Biochemist: The target is the ECF RNA polymerase sigma factor SigE from Symmachiella.

Target sequence: MPDWDALVREHGPAVLRIAVRILGGLPDAEDVTQDVFCEAWQIQASQQVANWPGLLRRLAVLRSLDKLRRRRSHAPLTEDHLVDTAEAPHDRMLARELADRLRGCLCQLPEQQAAVFSLFYFEHLNREEIATTLGTTVGAVSTAHSKARRNLKTALTETLQEPNCDQR

Starting minibinder sequence: MSLARLLADADLFLLFAIATVLLDGGGPSGEPSPAAERVFRLIERYQRYVSPDGYDARERVRREFARLR

Modelled complex:
Amino acid sequence: MPDWDALVREHGPAVLRIAVRILGGLPDAEDVTQDVFCEAWQIQASQQVANWPGLLRRLAVLRSLDKLRRRRSHAPLTEDHLVDTAEAPHDRMLARELADRLRGCLCQLPEQQAAVFSLFYFEHLNREEIATTLGTTVGAVSTAHSKARRNLKTALTETLQEPNCDQR
Amino acid sequence: MSLARLLADADLFLLFAIATVLLDGGGPSGEPSPAAERVFRLIERYQRYVSPDGYDARERVRREFARLR
Repeated sequence: MPDWDALVREHGPAVLRIAVRILGGLPDAEDVTQDVFCEAWQIQASQQVANWPGLLRRLAVLRSLDKLRRRRSHAPLTEDHLVDTAEAPHDRMLARELADRLRGCLCQLPEQQAAVFSLFYFEHLNREEIATTLGTTVGAVSTAHSKARRNLKTALTETLQEPNCDQR
Repeated sequence: MSLARLLADADLFLLFAIATVLLDGGGPSGEPSPAAERVFRLIERYQRYVSPDGYDARERVRREFARLR
């Protein structure tokens, strides 16, 4: 070994969790999880992998963002959520809508900005770890992070609704 | 963990990211914007569905914001 089945068992849940966060739905996240491990297999066949958790995290974020962009291009008005509005609490519906707005805003960012944002907030990496993961400099990460925050703040502020949409 | 809980937890995680982005930096000058306050109140109500024990949403956001340095 390296035991491929053990690697998938150990890291599969984390890859799926990353994909669910970015994509907001299970079918797309399962597809990305399969694609991530397929790509990782191809990489290890052609080069040595020193850091499996790092590679898998990178692939999970990048392939999830790719999937998210393709989905938005073809059906920008389609709502894709599992919550049944007849039985869901009002707060669950609002949380889903607001989370989906962030996902939509991520689609509009340049790829490096979206990847840096996702690694920082969803994977809790510091800027040095992100730079290593993406193969770039800490300065480039810091710039992309600042731009991502600025662009997302503007976009989210424009899309947030009036205070009387909900009760408390 | 059920499938519904996995999806709800993912949405909660994105709400924390939104609140962090909307925060103007909680230094000596800053009270949160009205938008950030609405998101904080939603997080406080919603996390009871996902995690009944609850925790201070503002403290979570402050920890994430502190990592921005």

Structural biologist: All structures and binding outcomes here are predictions, with no measurements behind them.

Biochemist: What does Leu3Pro do, in the binder's first helix?

Structural biologist: It makes binding more likely, by the model, and this variant becomes the parent sequence. Proline rests against the target's Leu26, as leucine did, while the binder's Glu64 gains a hydrogen bond to the target's His124. Proline often suits the first turn of a helix, so it may steady this end while keeping a nonpolar contact.

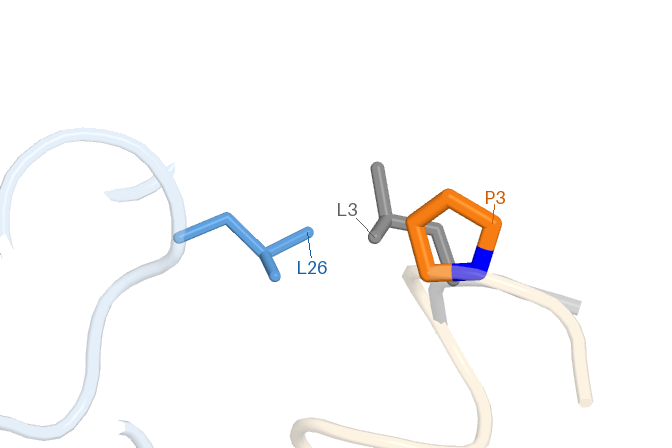
Leu3Pro beside the target's Leu26, with the old side chain in gray, the new one in orange and target residues in blue. Each close-up shows one of several predicted models, with close polar atoms joined by dashes; the text follows the consensus of the predictions, so the two can differ.

Biochemist: And Leu14Ser, further along that helix?

Structural biologist: The model finds it about as likely to bind, so the parent sequence stays. Leucine lies among the target's Arg21, Ala99, Leu102, Arg103 and Phe122, whereas the small, polar serine reaches only Ala99. The binder's Phe13 picks up the contact with Phe122, which may compensate, though the contacts don't fully explain the tolerance.

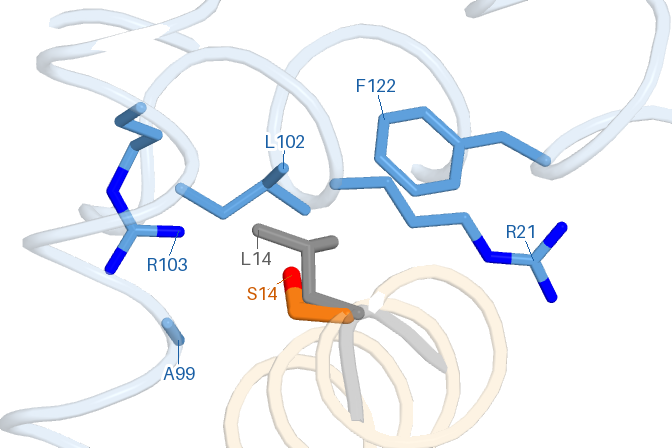
Leu14Ser among the target's Arg21, Ala99, Leu102, Arg103 and Phe122.

Biochemist: How about Ala4Arg, near the binder's amino terminus?

Structural biologist: The predicted chance of binding hardly moves, and alanine stays. It only grazes the target's Leu82, and arginine, for all its reach, finds no lasting partner.

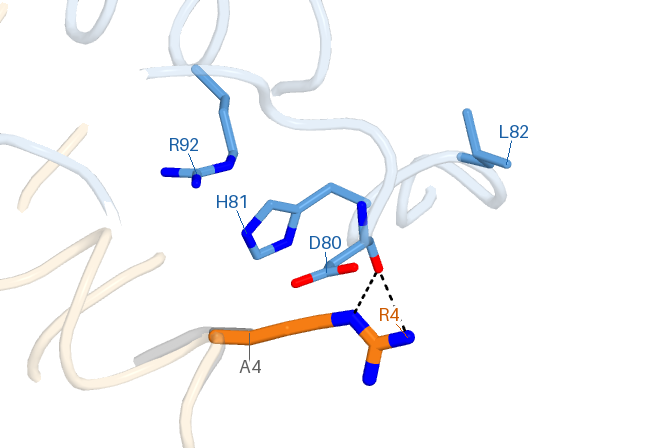
Ala4Arg with the target's Asp80, His81, Leu82 and Arg92.

Biochemist: What happens with Arg45Glu, in the second helix?

Structural biologist: That variant is less likely to bind, by the model, and is dropped. Arginine lies against the target's Asp91 and forms a salt bridge with it. Glutamate puts a negative charge beside that same aspartate, presumably turning attraction into repulsion.

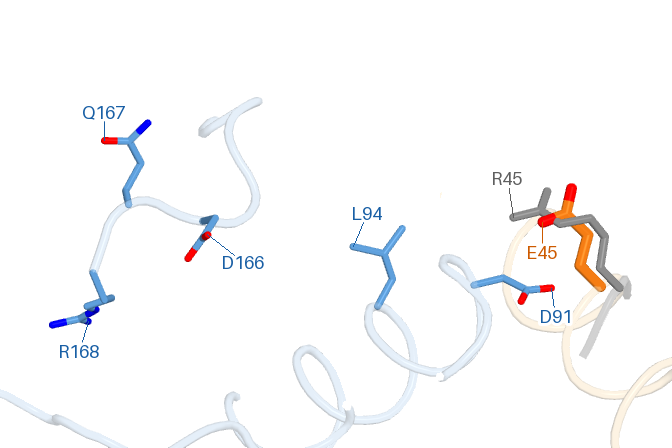
Arg45Glu near the target's Asp91 and Leu94.

Biochemist: And Gly25Trp, in the binder's loop after the first helix?

Structural biologist: Binding is predicted to be about as likely as before, so glycine remains. It brushes the target's Lys153, while tryptophan leans on the target's Arg149. Aromatic rings can stack well on arginine, but this added contact brings no evident benefit.

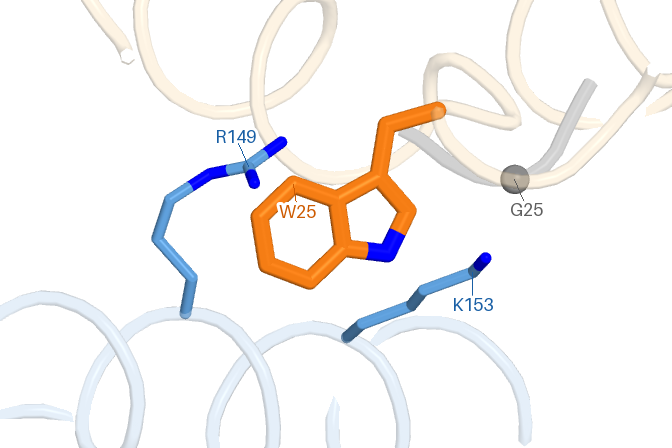
Gly25Trp with the target's Arg149 and Lys153.

Biochemist: What about Ala35Pro, Leu42Met and Tyr49Met in the second helix, together with Leu68Phe in the third?

Structural biologist: By the model, this variant is far less likely to bind, and none of its mutations is kept. Pro35 presses on the target's Leu160, which alanine only skimmed. Met42 keeps the target's Leu94 but trades Asp91 for Ala95 and Leu98, and residue 49 moves from the target's Ala88 to Arg92. Phe68 keeps the target's Phe120 but loses Arg149 and the hydrogen bond from its own backbone to Arg127. Those losses may matter, or proline may disturb its helix, but no single mutation can be blamed.

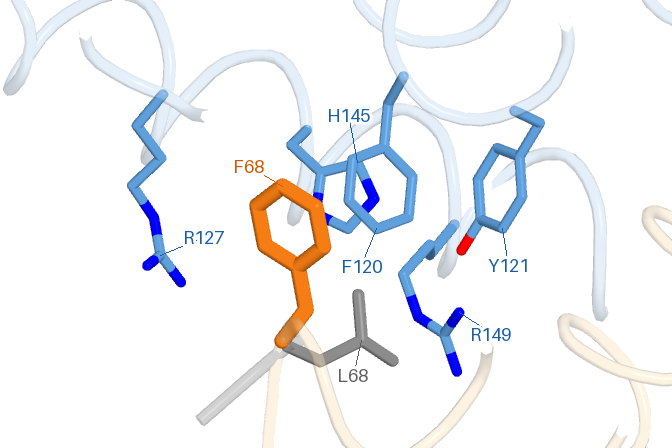
Leu68Phe with the target's Phe120, Arg127 and Arg149.

Biochemist: Back in the first helix, what does Asp9Asn do?

Structural biologist: It leaves the modelled likelihood of binding much the same, and the parent sequence stands. Aspartate forms a salt bridge with the target's Arg21, while neutral asparagine makes no consistent contact. That bridge therefore seems dispensable.

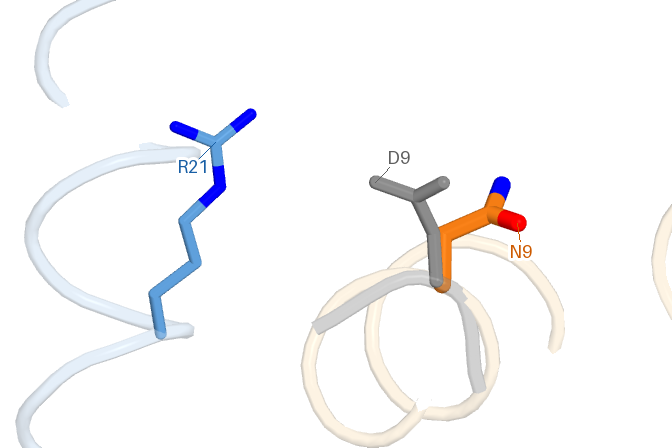
Asp9Asn beside the target's Arg21.

Biochemist: And Leu7Ser, Ala10Phe, Leu42Ile and Arg67Gln, spread over all three helices?

Structural biologist: Together they make binding far less likely in the model, and are discarded. The binder cannot be placed reliably, so I can describe only the old contacts. Leu7 touches the target's Gly25 and Leu26, Ala10 its Val20 and Arg21, and Leu42 its Asp91 and Leu94. Arg67 hydrogen-bonds to the target's backbone at Phe120 and Leu125. Phenylalanine might overfill the space at position 10, but that is one possible cause among several.

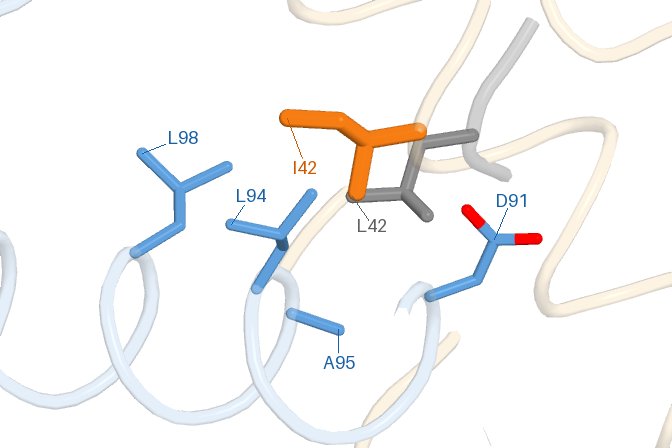
Leu42Ile with the target's Asp91, Leu94, Ala95 and Leu98.

Biochemist: How does Tyr49Phe fare, in the second helix?

Structural biologist: It is neither more nor less likely to bind, by the model, so tyrosine stays. Either ring rests on the target's Ala88, which suggests that the hydroxyl contributes little.

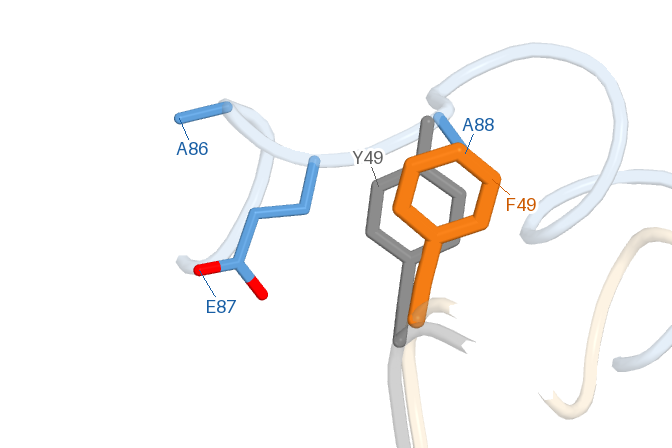
Tyr49Phe near the target's Ala86, Glu87 and Ala88.

Biochemist: What about Arg45Gln?

Structural biologist: The model rates it less likely to bind, and arginine is retained. Glutamine loses the salt bridge and scarcely reaches the target's Asp91. Since a neutral side chain falls short here as well as an acidic one, the positive charge itself probably helps.

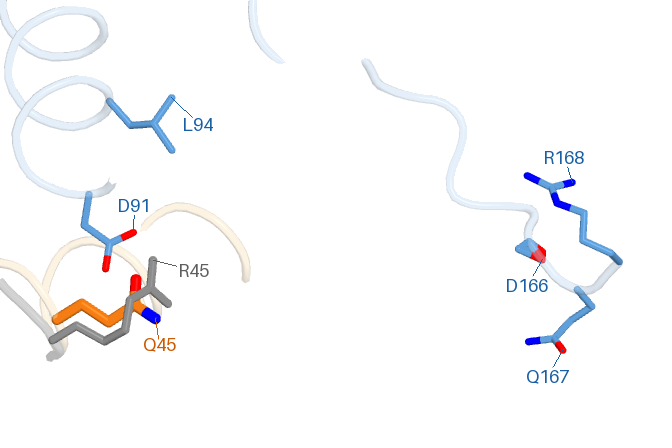
Arg45Gln near the target's Asp91 and Leu94.

Biochemist: And Phe13Trp, in the middle of the first helix?

Structural biologist: Its predicted chance of binding is essentially unchanged, and it is not adopted. Both rings lie against the target's Arg21 and His124, so the larger one gains no partner. Elsewhere, the binder's Leu6 loses touch with the target's Arg17.

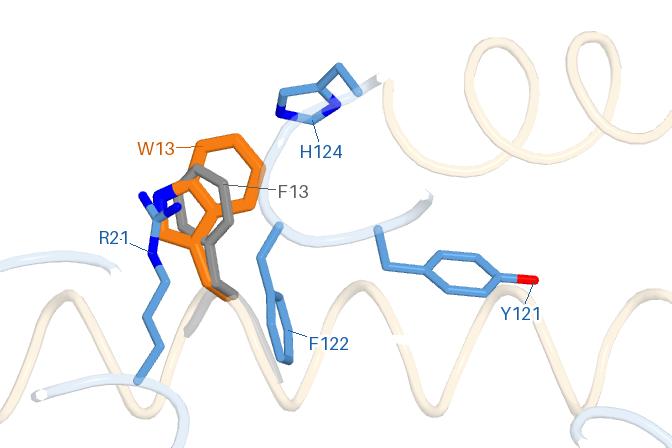
Phe13Trp with the target's Arg21, Tyr121, Phe122 and His124.

Biochemist: What comes of combining Pro3Ile, Asp24Gln, Arg41His and Arg67Phe?

Structural biologist: Binding becomes less likely, by the model, so the parent sequence holds. Ile3 still meets the target's Leu26, and position 41 in the second helix has no stable contact either way. In the loop, Gln24 replaces a salt bridge to the target's Arg149 with a hydrogen bond. Phe67 still lies on the target's Phe120 and His124, but cannot make arginine's hydrogen bonds to the backbone of Phe120 and Leu125. The binder's Leu6 also leaves the target's Leu16 and Arg17, and the Leu68 backbone loses its bond to the target's Arg127. The lost polar interactions are plausible causes, though their effects cannot be separated.

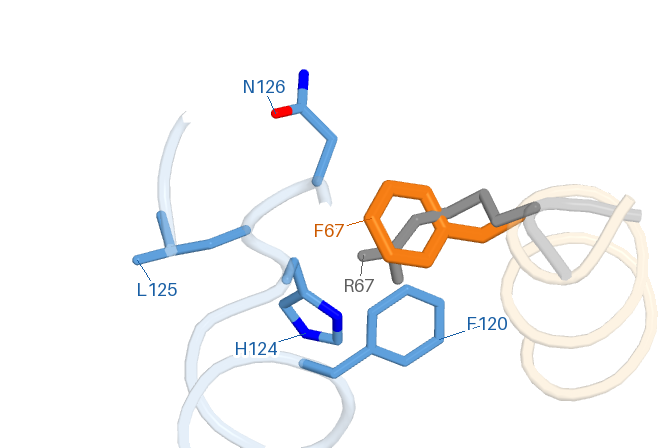
Arg67Phe with the target's Phe120, His124, Leu125 and Asn126.

Biochemist: And Glu64Lys, in the third helix?

Structural biologist: The model gives it roughly the same chance of binding, so glutamate stays. Lysine keeps the hydrogen bond to the target's His124, settles against Phe120 and Tyr121, and bonds to the Phe120 backbone. However, the binder's Arg67 loses its own bond to that backbone and its packing against Phe120 and His124. The two basic side chains may simply be competing for one site.

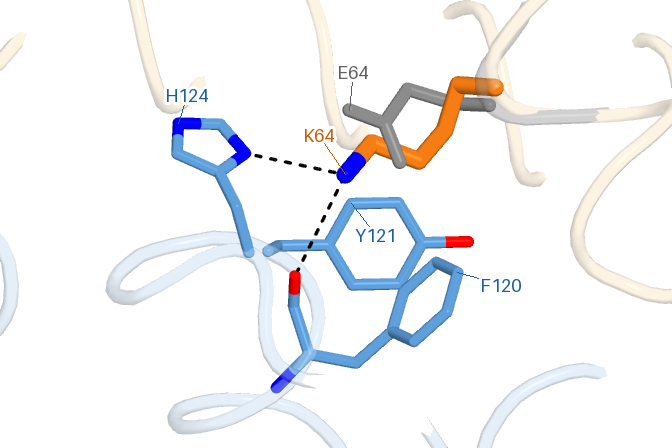
Glu64Lys with the target's Phe120, Tyr121 and His124.

Biochemist: What about Leu7Glu, Asp9Glu, Phe13Leu and Thr20Val, all in the first helix?

Structural biologist: This variant is more likely to bind, by the model, and becomes the parent sequence. Glu7 stays against the target's Gly25 and hydrogen-bonds to the backbone of Leu26, a residue that leucine only packed against. Glu9 gives up the salt bridge to the target's Arg21. Leu13 keeps Arg21 but exchanges the target's His124 for Phe122, and Val20 sits on the target's Tyr121 as threonine did. The binder's Tyr49 also gains the target's Thr85. The new hydrogen bond and more nonpolar packing could both help, but the credit belongs to the set.

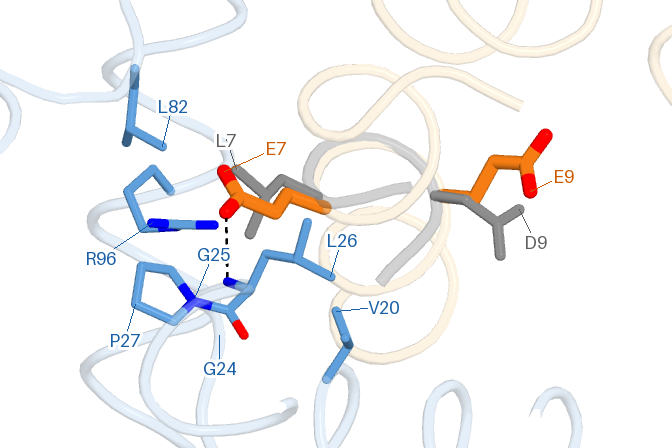
Leu7Glu and Asp9Glu with the target's Val20, Gly25, Leu26 and Arg96.

Biochemist: How does Ile18Trp do, in the same helix?

Structural biologist: It lowers the predicted likelihood of binding and is set aside. Isoleucine fits among the target's Leu98, Leu102 and Leu156. Tryptophan keeps those, adds Thr159 and Leu160, and hydrogen-bonds to the Leu98 backbone, while the binder's Tyr49 shifts from the target's Thr85 to Pro89. The added contacts don't explain the decline, but the bulky ring may fit this leucine-lined patch poorly.

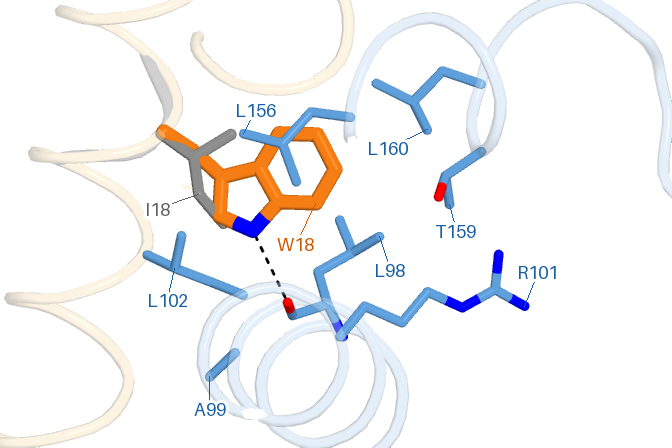
Ile18Trp among the target's Leu98, Leu102, Leu156, Thr159 and Leu160.

Biochemist: And Leu68Ala, at the end of the third helix?

Structural biologist: The model makes this one more likely to bind, and it is carried forward as the parent sequence. Alanine still touches the target's Phe120 and keeps the hydrogen bond from its backbone to Arg127. Packing on the target's Arg149 gives way to a hydrogen bond from the alanine backbone, and the binder's Tyr49 loses the target's Thr85. A smaller side chain may give Arg149 better access to the main chain.

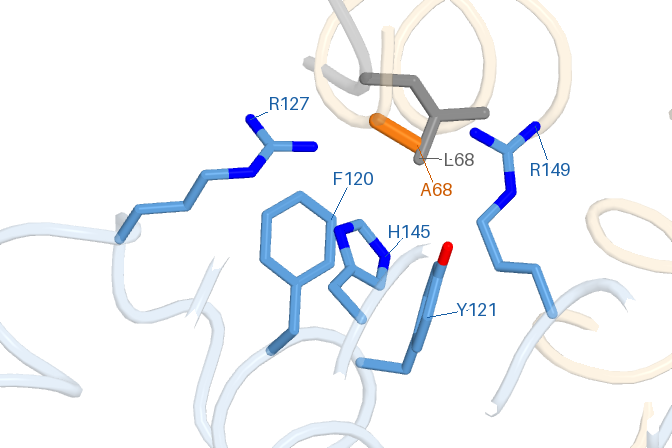
Leu68Ala with the target's Phe120, Arg127 and Arg149.

Biochemist: What does Ala4Arg do in this parent sequence?

Structural biologist: Again the predicted odds of binding stay level, and alanine remains. It lightly touches the target's Asp80, Leu82 and Arg92. Arginine brings its positive charge close to Arg92, with no clear penalty, perhaps because a flexible side chain at the edge can turn away.

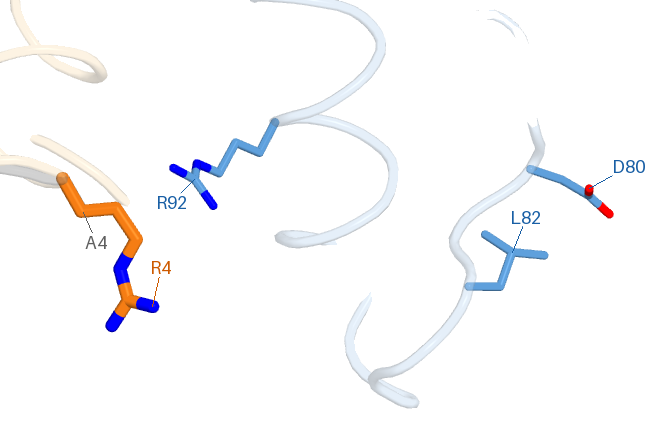
Ala4Arg with the target's Asp80, Leu82 and Arg92.

Biochemist: And Ala17Phe and Leu22Lys in the first helix, with Leu42Arg in the second and Glu64Tyr in the third?

Structural biologist: That combination is far less likely to bind, by the model, and is not kept. No dependable arrangement of the complex emerges. In the parent sequence, Ala17 sits against the target's Phe117, and Leu42 against its Asp91 and Leu94. Leu22 only skims the target around Leu156 and Leu160, as Glu64 does around Tyr121 and His124. Crowding at 17 or a charge at 42 could disrupt the packing, but neither is tested alone.

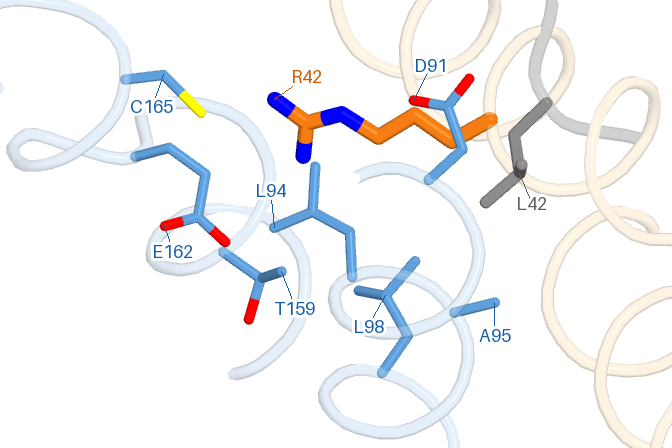
Leu42Arg with the target's Asp91, Leu94, Ala95 and Leu98.

Biochemist: Which design is best overall?

Structural biologist: The one carrying Leu3Pro, Leu7Glu, Asp9Glu, Phe13Leu, Thr20Val and Leu68Ala. By the model, it is far more likely to bind than the starting design, and its interface is predicted with confidence.

Its sequence is: MSPARLEAEADLLLLFAIAVVLLDGGGPSGEPSPAAERVFRLIERYQRYVSPDGYDARERVRREFARAR

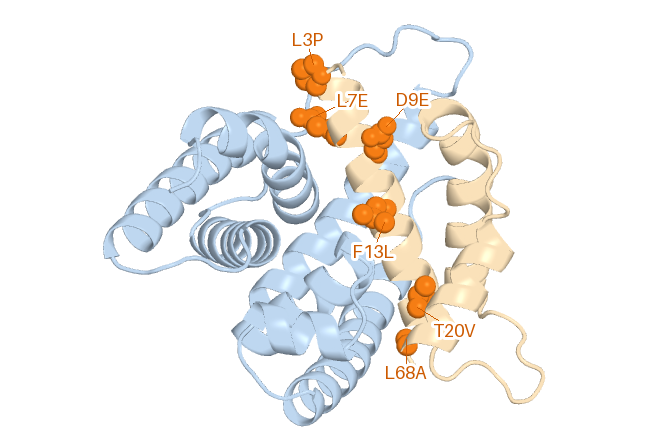
The whole final complex, with the target in pale blue, the binder in pale orange and side chains that differ from the start as orange spheres.

Biochemist: So what does this target want from a binder?

Structural biologist: The predictions favor a largely nonpolar face on the first helix. There, Pro3 meets the target's Leu26, Leu13 and Leu14 its Phe122, Ala17 and Val21 its Phe117, and Ile18 its Leu98, Leu102 and Leu156. Position 18 prefers isoleucine to tryptophan, whereas 14 tolerates serine.

Around that face, the best design matches charges. Glu7 and Asp11 pair with the target's Arg96, Asp11 also with its Arg103, Asp24 with its Arg149, and Arg45 with its Asp91. Of these, only Arg45 is supported by single mutations, with both glutamate and glutamine disfavored. In the third helix, the predictions favor a small residue at 68, with its backbone open to the target's arginines, and probably arginine at 67 to hydrogen-bond to the target's backbone.

Large rings at 10 and 17 and replacements for Leu42 look risky, although that evidence comes only from combined mutations. Extra bulk at 4, 13 or 25 brings no predicted gain, so the model favors a close fit and well-placed polar partners over simply touching more of the target.